Designing a minibinder against pyridoxamine 5-phosphate oxidase

The target is pyridoxamine 5-phosphate oxidase from Actinomycetes.

Target sequence: MGRDALRPRGGQRRGRAHRDRGIQAPAVTEPNQPWQLIAEWLPANGDPERPQMTLATVSPSGEPDARTVLLSEFDSQGFYFHTDALSRKAASIVANPAVALSFLWPAFTRQLVVQGRAEVAPAAEIAAVYRSRSPYLQQLAWQNTFEFAQLPDEERRASWASFAASHAEGFAQPDNWIGFLVRPSRMTFWTSDPEAASRRTEYRATSGGWTVAHLPG

Starting binder sequence: MAKRTFREKLLEVLDRSDTAEELERAADRLSDATPSERRQFRMIVSKVRYYGDELIKAFRELLKAAA

All structures and binding outcomes here are computed predictions, untested by experiment.

In round 1, what does L63W+A67G do near the binder's C-terminus?

Prediction: The pair is expected to reduce affinity sharply. Beforehand, L63 in helix 4 rests against target D175, and A67 in the end loop grazes target A123. Afterward the binder cannot be placed reliably, so the contacts offer no explanation. The starting design remains the template, the best design so far, on which new swaps are made.

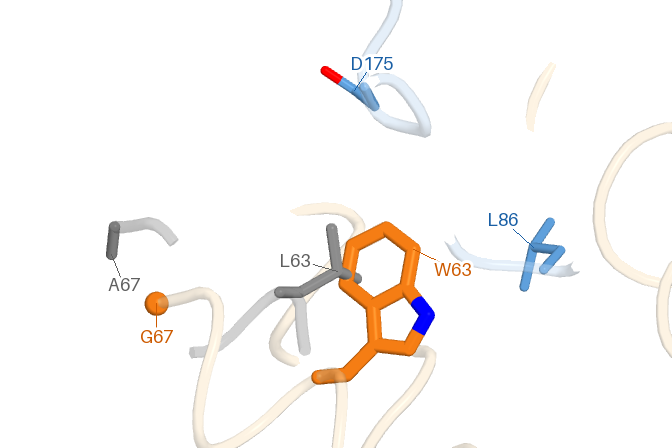
L63W+A67G is shown with target L86 and D175, with old side chains in gray, new ones in orange and target residues in blue. The close-ups each come from a single predicted structure, whose polar contacts are dashed; the discussion ignores those that don't recur across predictions.

How does R7M+Y50M, in binder helices 1 and 3, fare in round 2?

Prediction: This design is predicted to bind far worse, with no dependable bound arrangement. In the template, R7 forms a salt bridge with target D175, and Y50 lies against target F146. Methionine has neither a charge nor a ring, and either loss could matter. Neither swap is kept.

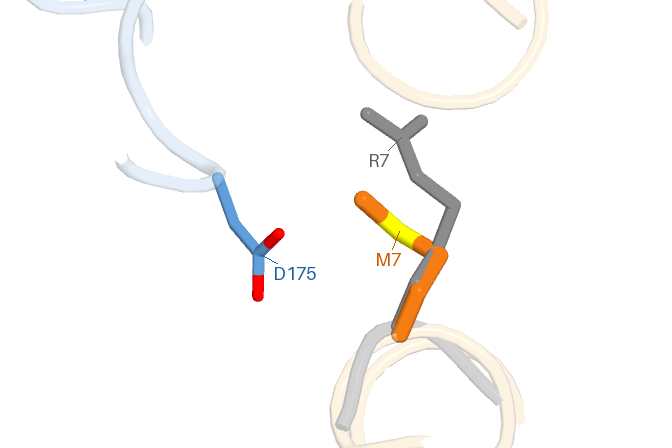
R7M is shown beside target D175.

What follows from L55R+E61F, both in binder helix 4, in round 3?

Prediction: The swaps are expected to enhance affinity. Where L55 leans on target L86, R55 hydrogen bonds to that residue's backbone and lies along target R88 and A91. E61 hardly reaches target V94, whereas F61 settles against it. Both the hydrogen bond and the nonpolar cover for valine may contribute. This design becomes the template.

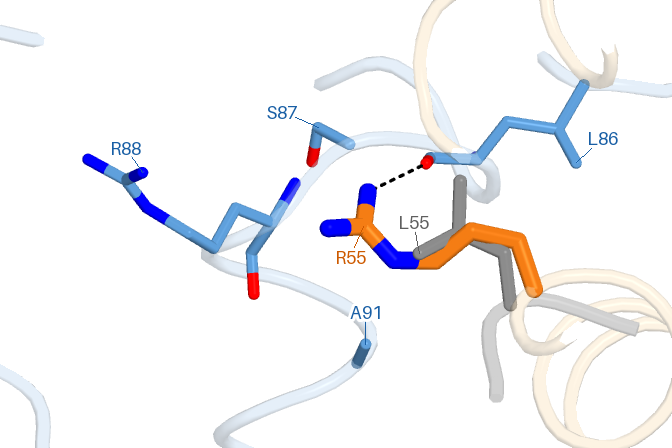
L55R is shown with target L86, S87, R88 and A91.

Round 4 tries I44V+L62F, in binder helices 3 and 4. What happens?

Prediction: The predicted effect is strongly negative. In the template, I44 only brushes target L86, while L62 sits in a hydrophobic pocket of target A85, A90, V94, I178 and F180. Phenylalanine may fit that pocket poorly, but the variant yields no reliable complex to inspect. The template stands.

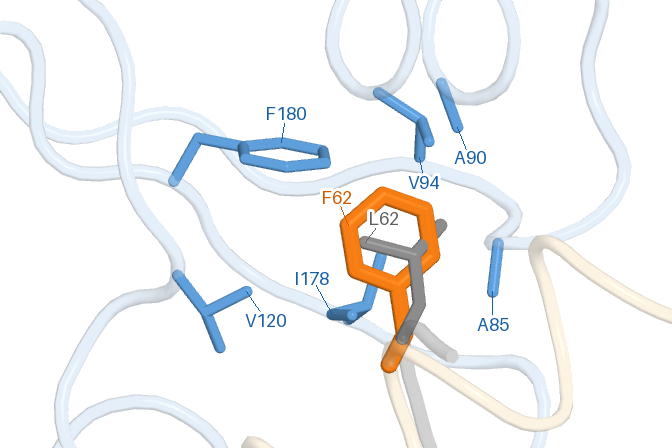
L62F is shown among target A85, A90, V94, V120, I178 and F180.

What does Q40G, in binder helix 3, do in round 5?

Prediction: It is expected to hurt binding. Q40 contacts target W142 and P174 and hydrogen bonds to the backbone of target D175. Glycine keeps no stable contact with the target, which probably explains the loss, and it may also loosen the helix. The swap is dropped.

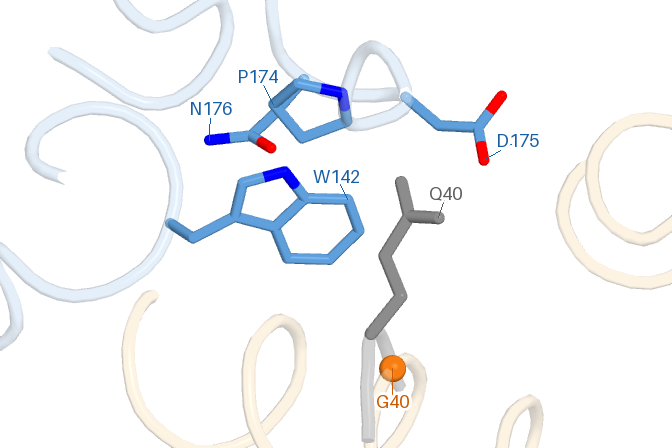
Q40G is shown with target W142, P174, D175 and N176.

In round 6, how does the binder respond to F6L+Y51E, in helices 1 and 3?

Prediction: It is predicted to bind much worse. L6 touches target D175 as F6 does, but E51 only skims target L86, where Y51 rests on both L86 and S87. Among other shifts, binder R7 loses its salt bridge to target D175. Replacing a ring with a charge beside leucine is a plausible cause, though it is not tested alone. The template is unchanged.

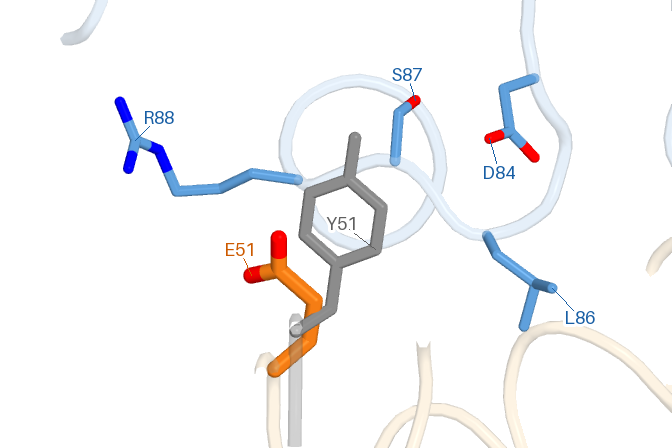
Y51E is shown with target D84, L86, S87 and R88.

What is the effect of Q40R, in binder helix 3, in round 7?

Prediction: The predicted effect is positive. R40 trades glutamine's backbone hydrogen bond and its contacts with target W142 and P174 for a salt bridge with target D175. Binder R7 gives up its own bridge to that aspartate, and binder M43 leaves target N176. Position 40 may simply be the better place from which to pair with this charge. Q40R joins the template.

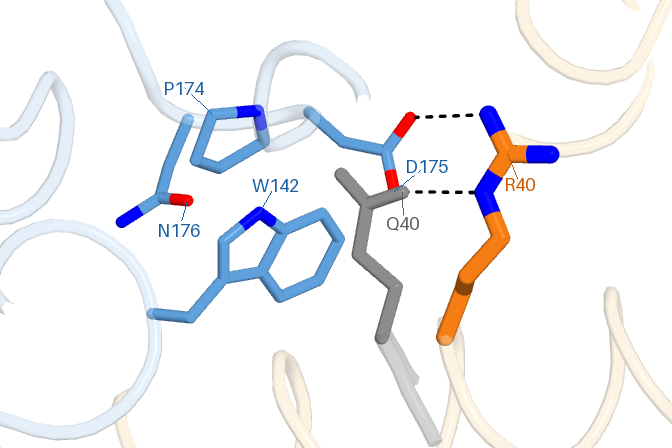
Q40R is shown with target W142, P174, D175 and N176.

Round 8 brings R40E+R55F, in binder helices 3 and 4. What results?

Prediction: The pair is expected to reduce affinity greatly. E40 loses the salt bridge and may be repelled by target D175, although binder R7 resumes its bridge. F55 spreads over target L86, S87, R88 and A91, but its ring cannot make arginine's hydrogen bond to the L86 backbone, which binder K47 picks up. These replacements apparently fall short, and the template keeps both arginines.

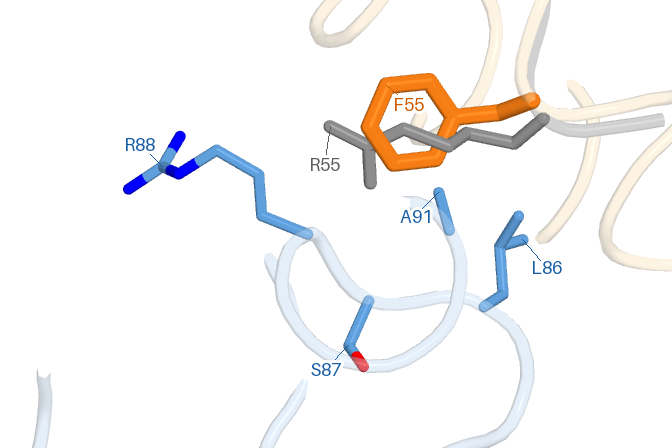
R55F is shown with target L86, S87, R88 and A91.

How does L62F, in binder helix 4, fare by itself in round 9?

Prediction: It is expected to hurt binding badly. L62 contacts target A85, V94 and F180 in this template. F62 keeps V94 and F180, leaves A85, and reaches target A90, V120 and I178. Wider contact need not mean a better fit, and the rigid ring probably crowds the pocket. This swap could also account for round 4. Leucine stays.

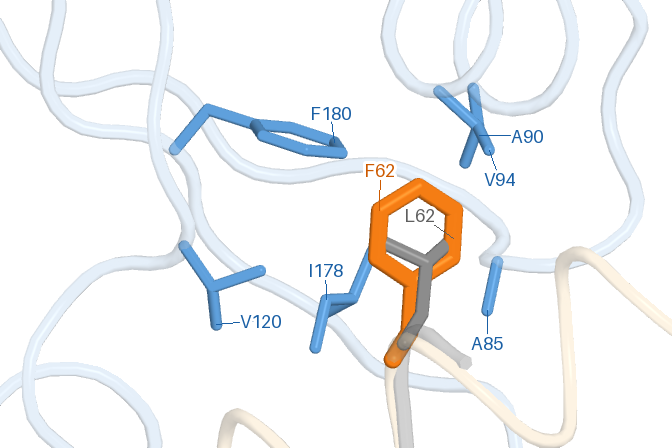
L62F is shown with target A85, A90, V94, V120, I178 and F180.

In round 10, what comes of A65I, in binder helix 4?

Prediction: The design is predicted to bind worse. Alanine and isoleucine both lie against target V120, so the contacts do not explain the drop. Isoleucine branches close to the backbone and may suit this helical position less well. The template retains A65.

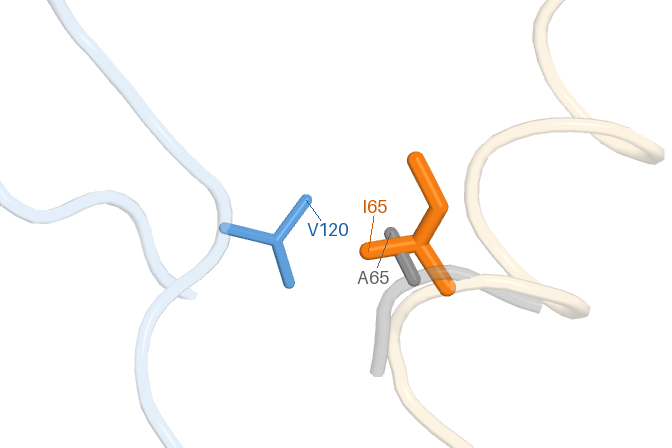
A65I is shown beside target V120.

What does F6V+A58T, in binder helices 1 and 4, do in round 11?

Prediction: Together the swaps are expected to help binding. V6 largely withdraws from target D175, and binder L10 now meets that residue. T58 keeps alanine's contact with target V94 but not with A91. Elsewhere, binder R40 gains target W142 and binder I44 gains target L86, while binder R55 leaves target R88. The benefit may come from this resettling, and neither swap can be credited alone. Both enter the template.

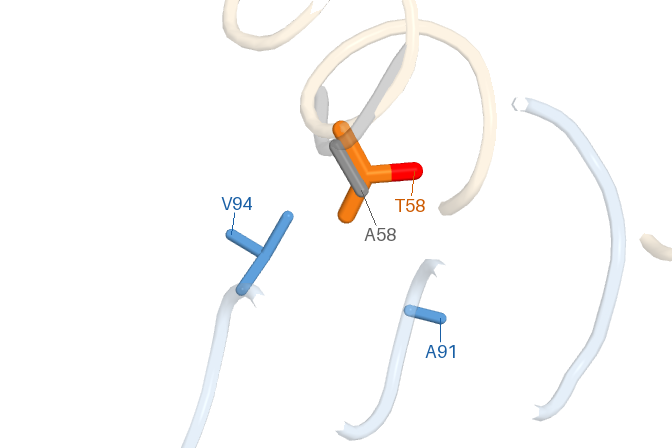
A58T is shown with target A91 and V94.

Round 12 tests F61D+L62F, neighbors in binder helix 4. How do they fare?

Prediction: The predicted effect is large and negative. D61 abandons the contact that F61 makes with target V94, a nonpolar residue with little to offer a carboxylate. F62 adds target A90 and V120 to leucine's contacts, again perhaps by crowding. Since L62F is damaging alone, the share due to F61D is unclear. Neither is carried forward.

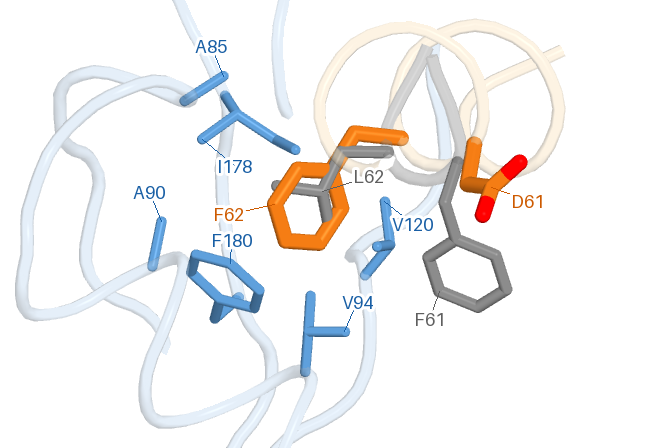
F61D+L62F is shown with target A85, A90, V94, V120, I178 and F180.

What happens with V48M+F59W, in binder helices 3 and 4, in round 13?

Prediction: This variant is predicted to bind far worse. M48 reaches target L86 more fully than V48, and W59 touches the same target residues as F59: A85, L86, D175 and N176. However, binder I44 loses target L86 and N176, and binder Y51 loses target S87, suggesting that the added bulk displaces its neighbors. The template holds.

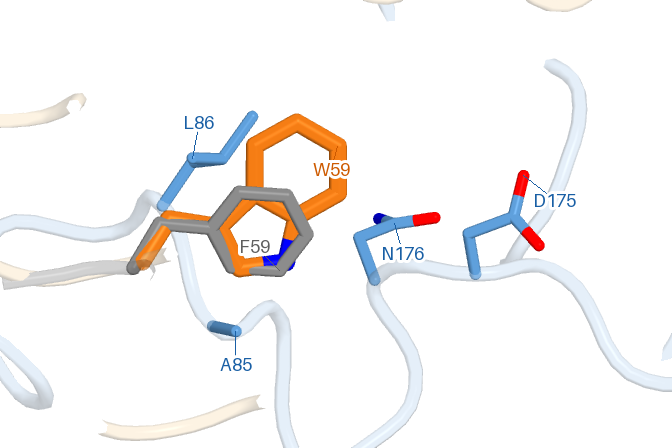
F59W is shown with target A85, L86, D175 and N176.

In round 14, what does A67N do in the binder's end loop?

Prediction: Affinity is expected to stay about the same. Either residue only grazes target A123, which fits a peripheral role. Binder L62 loses touch with target I178 at no evident cost. The template keeps A67.

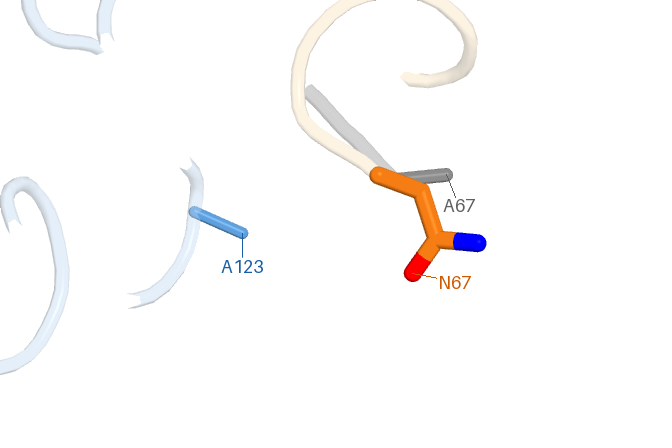
A67N is shown beside target A123.

How does A65E, in binder helix 4, fare in round 15?

Prediction: The predicted effect is roughly neutral. Glutamate rests against target V120, as alanine does. Its flexible chain may let the charge point toward solvent, and its tolerance suggests that isoleucine's trouble here is shape more than size. The swap is not adopted.

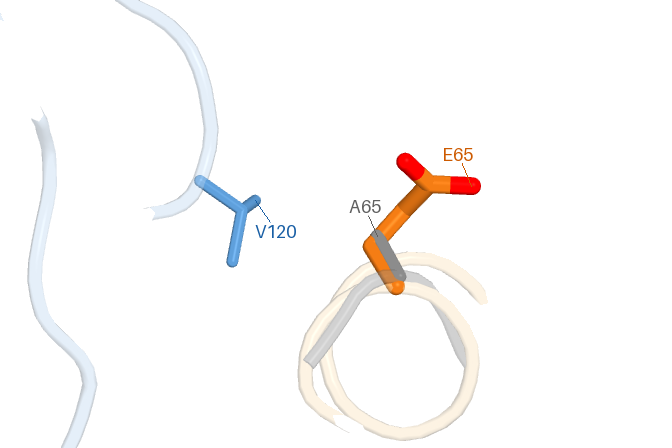
A65E is shown beside target V120.

The best design overall is the template from round 11. It carries F6V+Q40R+L55R+A58T+E61F and is predicted to bind far better than the starting design, with a confidently modelled interface.

Final binder sequence: MAKRTVREKLLEVLDRSDTAEELERAADRLSDATPSERRRFRMIVSKVRYYGDERIKTFRFLLKAAA

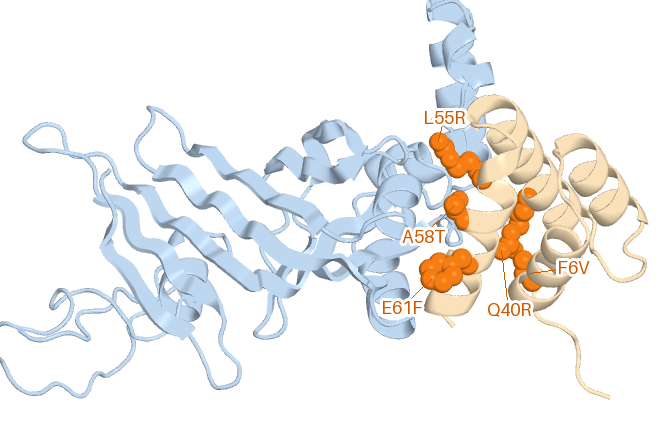
The whole final complex is shown with the target in pale blue, the binder in pale orange and side chains that differ from the start as orange spheres.

The predictions favor a closely fitted hydrophobic face on binder helix 4: leucine at 62 in the pocket of target A85, V94, I178 and F180, phenylalanine at 59 against target A85 and L86, and F61 with the small T58 over target V94. Beside this face, they favor arginine at binder position 40 to pair with target D175, arginine at 55 to hydrogen bond to the target L86 backbone, and tyrosine at 51 against target L86 and S87. Of these preferences, only those at 40 and 62 rest on single swaps. The modelled interface also joins binder K47 to target D84 by a salt bridge, binder S46 to target E147 by a hydrogen bond, and binder M43 and Y50 to the rings of target W142 and F146.

On the binder, the predictions disfavor phenylalanine at 62, glycine at 40 and isoleucine at 65. Paired swaps also argue, less directly, against acidic residues at 40, 51 and 61, tryptophan at 59 or 63, and loss of the ring at 50.